Student: The target is a PqqD family protein: MDFLRRRKILKDKNYLDLTPVRKVEYEQEGNLVTLLIPKFTSAFAVKFIVPRMKSRYIKLKLDELGSASWLEIDDNTNVRELCNRLRNKLGDKIEPVEERLTRFLTRLYMEKIISFKEIEGEKL

The starting nanobody, numbered sequentially, is: ELQLVESGGGLVQAGGSLTVSCAASGSISDILIMGWSRQAPGKERELVAEITQLGRTNYADTVKGRFTISRDNAKNTLYLQMNSLKPEDTAMYYCAAVTYDPREYRLIDYWGQGTQVTVSG

Predicted complex (target, then binder):
């Protein structure tokens, strides 16, 4: 799905009411997360190229706030409630939490690292 | 606040090559993704290629293997290298960028004015 279609799907939706769903695997060392982002996402590349590669991932190390935000995603909690949970755990470190979390999740969405439950299964 | 200016279009013979460029200025730190789209006469605008902040790319099936999108972060310039051009590639090519507005929790699209690519033969 290209970025024009990803943008169109979310056109009339408030990000605070969406439920993020993780779409990549990750590693955790202490409280820090490293995302394992596939280098290729097309069906052809996944089937024929990726199995022959020495490294199939881009590893993205998240900072402390990004790691905490990622770990709070449970595929069943909307962004508004995730903001409340992160505020309670991190206090001023994460404020303004609504802006920070939605910006973080939107970047992850454009990278196909997450999706949202409310739009899963839609094809444009 | 974000401005995109395309250049490098022109007339080229079938089988030839051409590079189009898009210079970005203004609020470039807000960019989530950039890409190229095209519109031929009488057709809908279609995605050609995209590149994410992590450098991951996606291409339309009609250009895969012939076109390469890239970005020079030092110059804030997006490129599309087009090889093995066909008459069907004739179109106005538009640079696009998507940003996020955290005040309204929504995405904002920016488009350049376009650069014409014409493939003869």
């Amino acid at each position: 799905m290209d970025f024009l279609r990803r943008r169109k799907i979310l056109k009339d939706k408030n990000y605070l009411d969406l439920t993020p769903v993780r779409k990549v695997e990750y590693e955790q060392e202490g409280n820090l997360v490293t995302l394992l982002i596939p280098k290729f996402t097309s069906a052809f590349a996944v089937k024929f190229i990726v199995p022959r590669m020495k490294s199939r991932y881009i590893k993205l190390k998240l900072d402390e706030l990004g790691s905490a935000s990622w770990l709070e995603i449970d595929d069943n909690t909307n962004v508004r409630e995730l903001c409340n949970r992160l505020r309670n755990k991190l206090g001023d470190k994460i404020e303004p939490v609504e802006e920070r979390l939605t910006r973080f999740l939107t970047r992850l969405y454009m990278e196909k690292i997450i999706s949202f439950k409310e739009i899963e299964g839609e094809k444009l | 606040e974000l401005q995109l200016v395309e250049s490098g279009g022109g007339l080229v013979q079938a089988g030839g090559s051409l590079t189009v460029s898009c210079a970005a200025s203004g609020s470039i730190s807000d960019i989530l993704i950039m890409g190229w789209s095209r519109q031929a006469p009488g057709k809908e605008r279609e995605l050609v290629a995209e590149i994410t902040q992590l450098g991951r790319t996606n291409y339309a099936d009609t250009v895969k293997g012939r076109f390469t999108i890239s970005r020079d972060n030092a110059k804030n310039t997006l490129y599309l290298q087009m090889n093995s051009l066909k008459p069907e590639d004739t179109a106005m090519y538009y640079c696009a960028a998507v940003t996020y507005d955290p005040r309204e929790y929504r995405l904002i699209d920016y488009w350049g004015q376009g650069t014409q690519v014409t493939v003869s033969g």

Tutor: All structures and binding outcomes here are predictions from modeled complexes, not measurements.

Student: In CDR2, binder E50 touches target D2 and F3, hydrogen-bonds to F3's backbone and salt-bridges R6. True or false: E50I weakens predicted binding.

Tutor: False; it barely shifts. Isoleucine keeps only the F3 packing, but new contacts from binder L47 and N58 to target M1 may compensate. The starting design remains our template, the best so far.

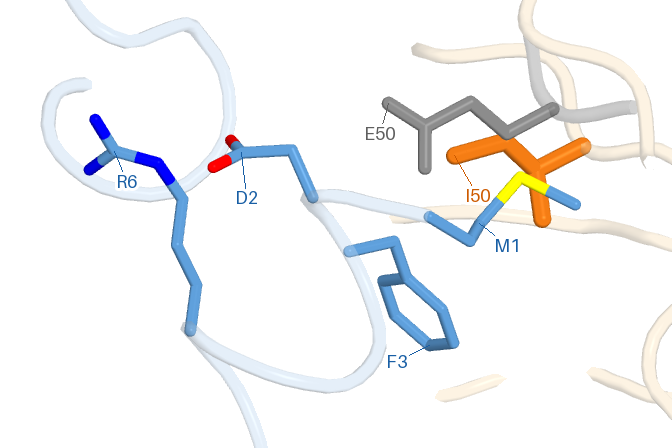
E50I is shown with the old side chain gray, the new one orange, and target M1, D2, F3 and R6 blue. Only one of the repeated predictions is pictured each time, with dashes for its possible hydrogen bonds; the text follows the consensus of the predictions, so the two can differ.

Student: In CDR3, Y100 lies against target Y15, T102, R103 and T106, hydrogen-bonding to T102. What does Y100P do to the complex's strength?

Tutor: It is predicted to weaken it. Proline only grazes target T106, probably lacking the reach to replace tyrosine's ring and hydroxyl along this helix.

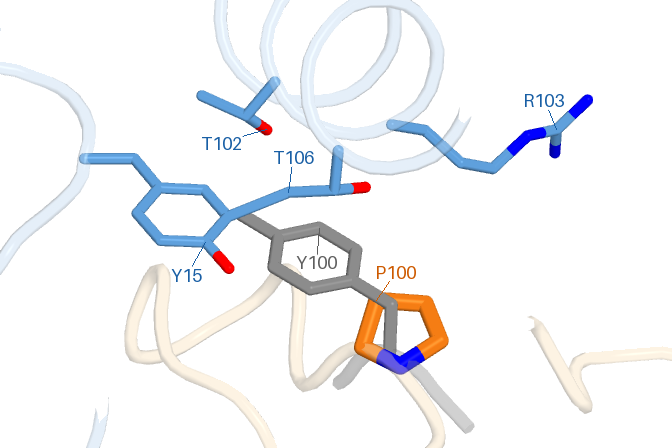
Y100P is shown with target Y15, T102, R103 and T106.

Student: I33, in CDR1, touches target F3. Is changing it alongside that tyrosine, in I33L/Y100P, bad news for binding?

Tutor: Yes, the prediction is bad news. L33 keeps target F3 and adds M110, but P100 has no stable contact, and binder L107 loses M110. Leucine evidently cannot make up for the missing tyrosine.

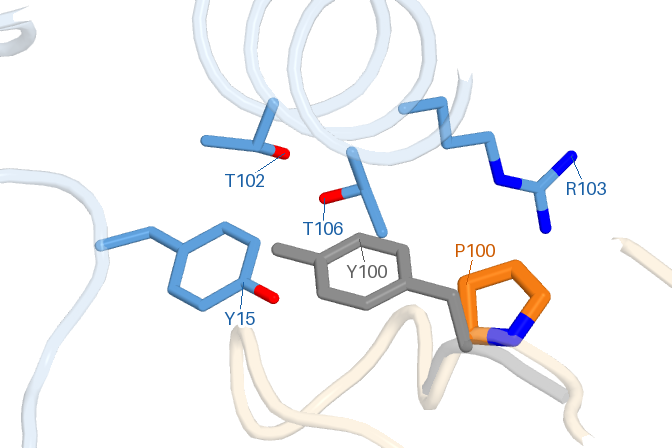
Y100P, from this pair, appears beside target Y15, T102, R103 and T106.

Student: S29, in CDR1, only brushes target R107. Does S29T improve affinity?

Tutor: No, predicted affinity is steady. Threonine finds no lasting contact, so its extra methyl probably has nothing to work on.

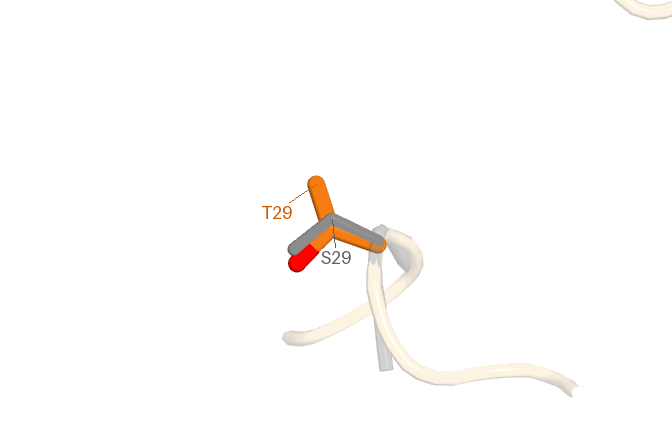
S29T is shown with no target residue close enough to draw.

Student: In CDR3, Y105 rests on target L16 and T102. Evaluate Y105W: better binder, worse or equivalent?

Tutor: Equivalent, as modeled. Tryptophan keeps both contacts and reaches target E98, but a larger neutral ring seemingly offers that acidic residue little.

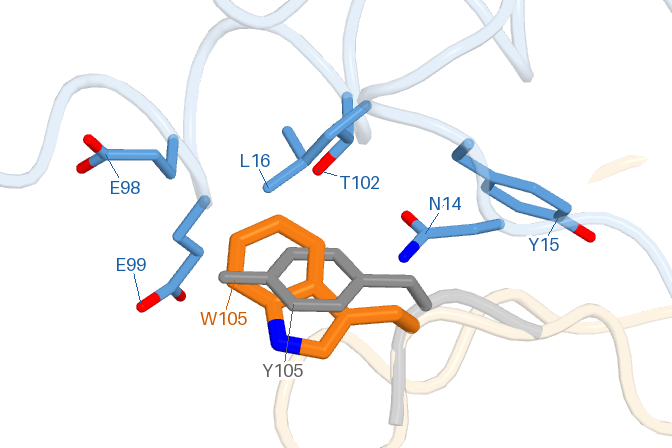
Y105W is shown near target L16, E98 and T102.

Student: M34, in CDR1, hardly reaches target F3. True or false: M34Y makes a weaker binder.

Tutor: False; predicted binding scarcely moves. Tyrosine also just skims F3, suggesting this position contributes little.

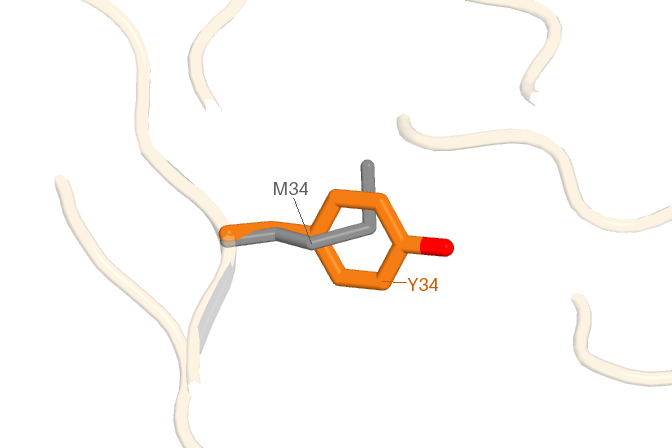
M34Y appears with no target residue near enough to include.

Student: I33 touches target F3, while L107, in CDR3, touches target R7 and M110 and hydrogen-bonds to R7 through its own backbone. What does I33E/L107Y do to the complex?

Tutor: It weakens the modeled complex. E33 trades target F3 for salt bridges to R6 and K112 and a hydrogen bond to Y109. Binder Y107 moves to target L10 and Y15, and binder T52 loses target E111. The new polar contacts apparently don't repay the losses, though neither mutation can be blamed alone.

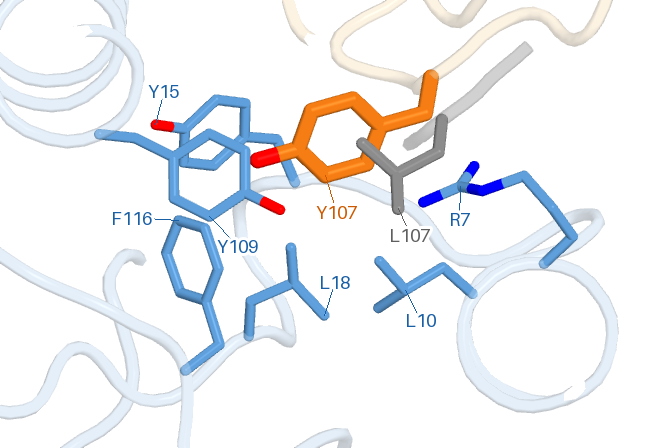
L107Y is shown near target R7, L10 and Y15, with the old binder laid onto the new pose.

Student: The backbone of Q53, in CDR2, hydrogen-bonds to target E111. Is changing it together with that leucine, in Q53W/L107S, bad news?

Tutor: No, the predicted effect is neither good nor bad. Both backbone hydrogen bonds survive. W53 gains packing against target R107 while binder S107 loses target M110, so the two may cancel.

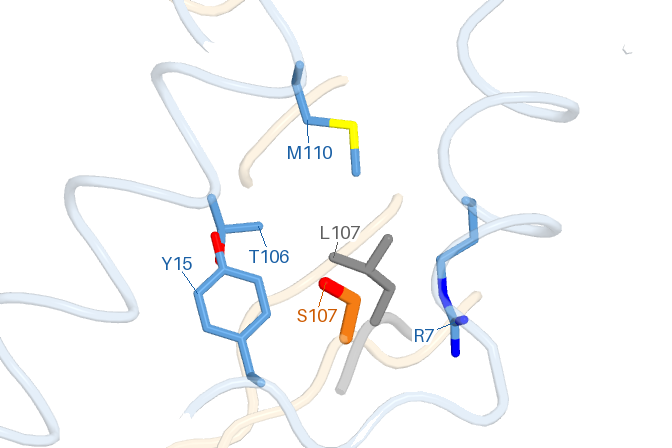
L107S is shown with target R7, Y15, T106 and M110.

Student: V98, in CDR3, touches only target F3. Does V98L improve affinity?

Tutor: Yes, predicted affinity improves. Leucine keeps F3 and also reaches target R7 and M110, plausibly filling the space between them with nonpolar surface. This variant becomes the template.

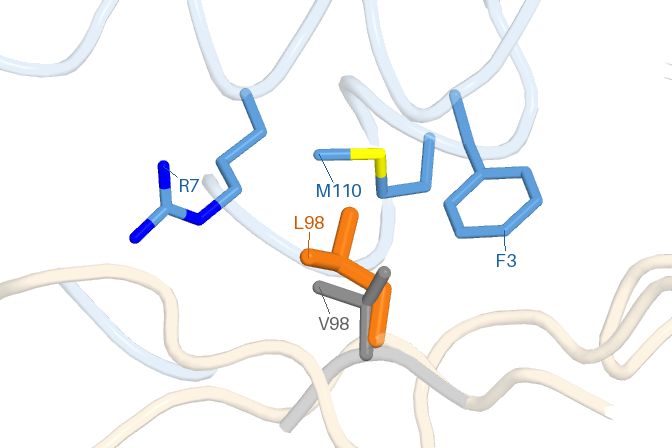
V98L is shown among target F3, R7 and M110.

Student: Binder L98 now touches those three, and L107 touches target R7, L10 and M110. Evaluate L98E/L107I: better, worse or equivalent?

Tutor: A worse binder, by prediction. The glutamate keeps target F3 and salt-bridges R6, but loses R7 and M110. I107 keeps M110, trading target R7 and L10 for Y15 and T106. Burying a charge beside F3 may be costly, but the two effects aren't separated.

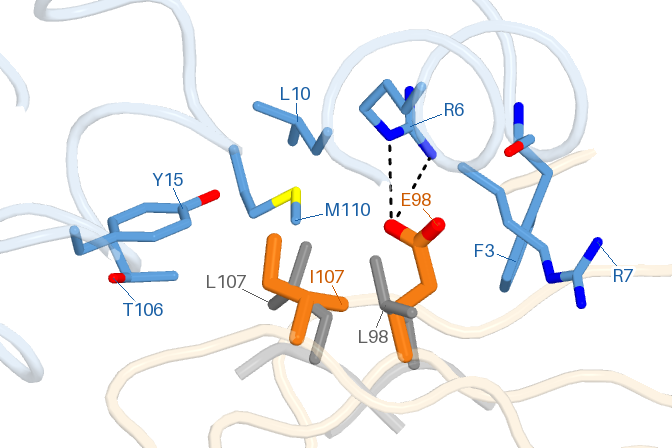
L98E/L107I is shown near target F3, R6, R7, Y15 and M110.

Student: D109, in CDR3, salt-bridges target R7, and Y100 still lies along target T102, R103 and T106. True or false: Y100P/D109E weakens binding.

Tutor: True, predicted binding is far weaker. No reliable pose emerges, so contacts cannot explain it. Proline is the likelier culprit, since it also hurts alone.

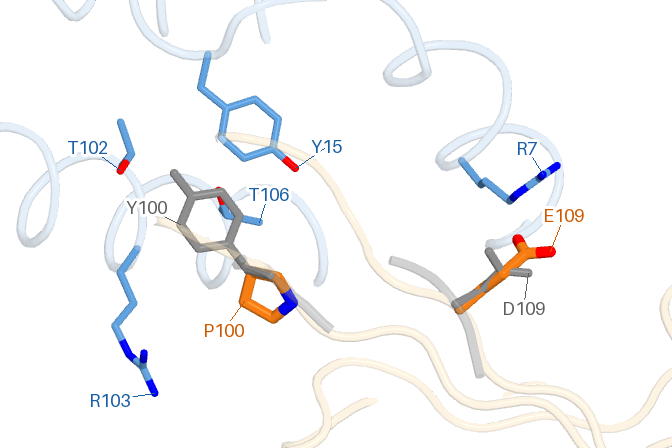
Y100P/D109E is shown with target R7, Y15, T102, R103 and T106.

Student: T52, in CDR2, touches and hydrogen-bonds to target E111. What does T52N do to the complex's strength?

Tutor: It is expected to weaken it. Asparagine bonds to the backbone of target M110 instead, and the pose shifts. Binder R56 gains a salt bridge to E111, but binder E50 loses its hydrogen bond to target F3. The shorter threonine probably fits this spot better.

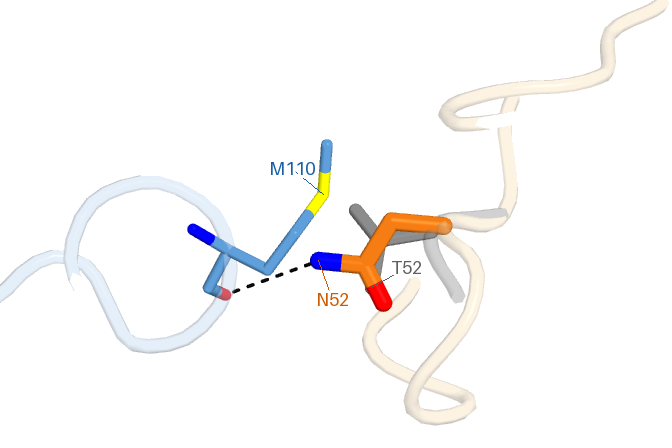
T52N is shown beside target M110, with the old binder laid onto the new pose.

Student: In the current template, Y105 touches target E98 and T102. Is Y105R bad news for binding?

Tutor: No, the prediction is good news. Arginine lies against target L16 and salt-bridges E98, likely supplying the complementary charge that tyrosine and tryptophan lack. The template now carries V98L/Y105R.

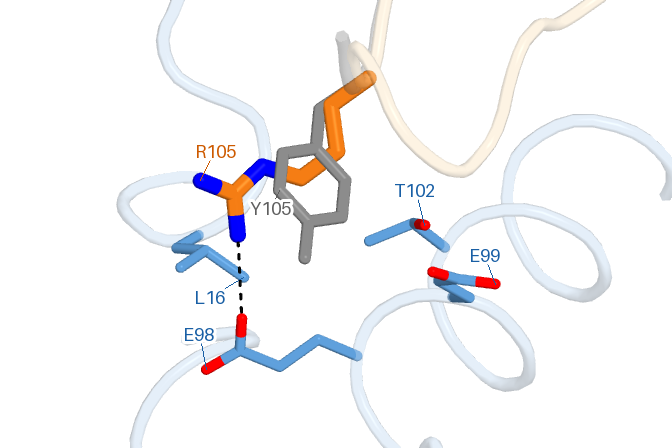
Y105R is shown with target L16, E98, E99 and T102.

Student: R105 holds those contacts, and Q53's backbone bonds to target E111. Does Q53Y/R105I improve affinity?

Tutor: No, predicted affinity drops sharply. Y53 keeps the backbone bond, whereas I105 gives up target L16 and E98 for Y15. The lost salt bridge is a plausible cause, though Q53Y may contribute.

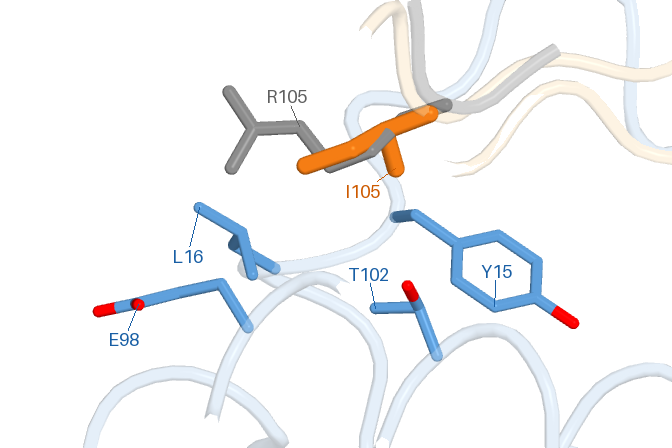
R105I is shown with target Y15, L16, E98 and T102.

Student: Binder L98 touches target F3, R7 and M110, and binder D109 pairs with R7. Evaluate L98V/D109E: better, worse or equivalent?

Tutor: A better binder, as computed, and the new template. Valine loses M110 but keeps F3 and R7. E109 retains the salt bridge and adds target L4, while binder L107 regains its backbone bond to R7. Since leucine beats valine in the earlier comparison, glutamate's longer reach may be responsible, but no variant tests D109E alone.

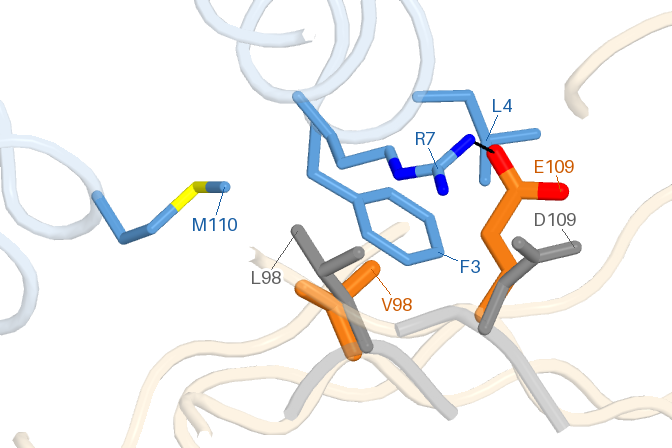
L98V/D109E is shown with target F3, L4, R7 and M110.

Student: Which design is best overall?

Tutor: That one, which differs from the start only by Y105R/D109E. Its interface is confidently modeled, and it is predicted to bind far better than the start: ELQLVESGGGLVQAGGSLTVSCAASGSISDILIMGWSRQAPGKERELVAEITQLGRTNYADTVKGRFTISRDNAKNTLYLQMNSLKPEDTAMYYCAAVTYDPRERRLIEYWGQGTQVTVSG

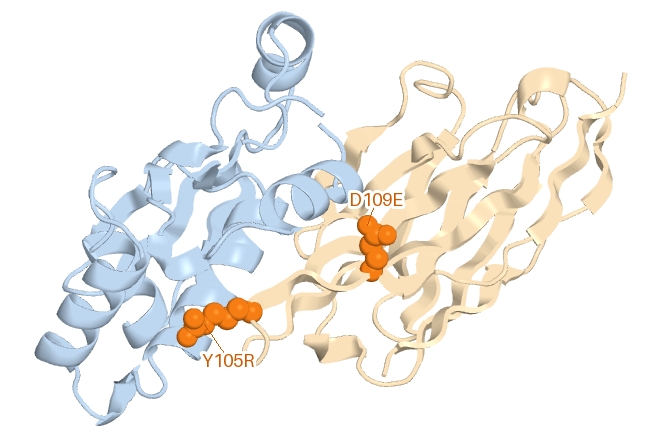
The whole final complex shows the target pale blue, the binder pale orange and the side chains that differ from the start as orange spheres.

Student: What does this target want from a binder?

Tutor: The predictions favor nonpolar side chains at binder positions 33 and 98 around target F3, and tyrosine at 100 along the target helix bearing T102 and T106. They also favor matched charges in CDR3: arginine at 105 for target E98, and an acid at 109, glutamate in the best design, for target R7. In CDR2, T52 and the backbone of positions 53 and 54 hold target E111.

They disfavor proline at binder position 100 and asparagine at 52. Less certainly, because these come in paired mutations, they disfavor isoleucine at 105 and glutamate at 33 or 98, even when that glutamate forms a new salt bridge.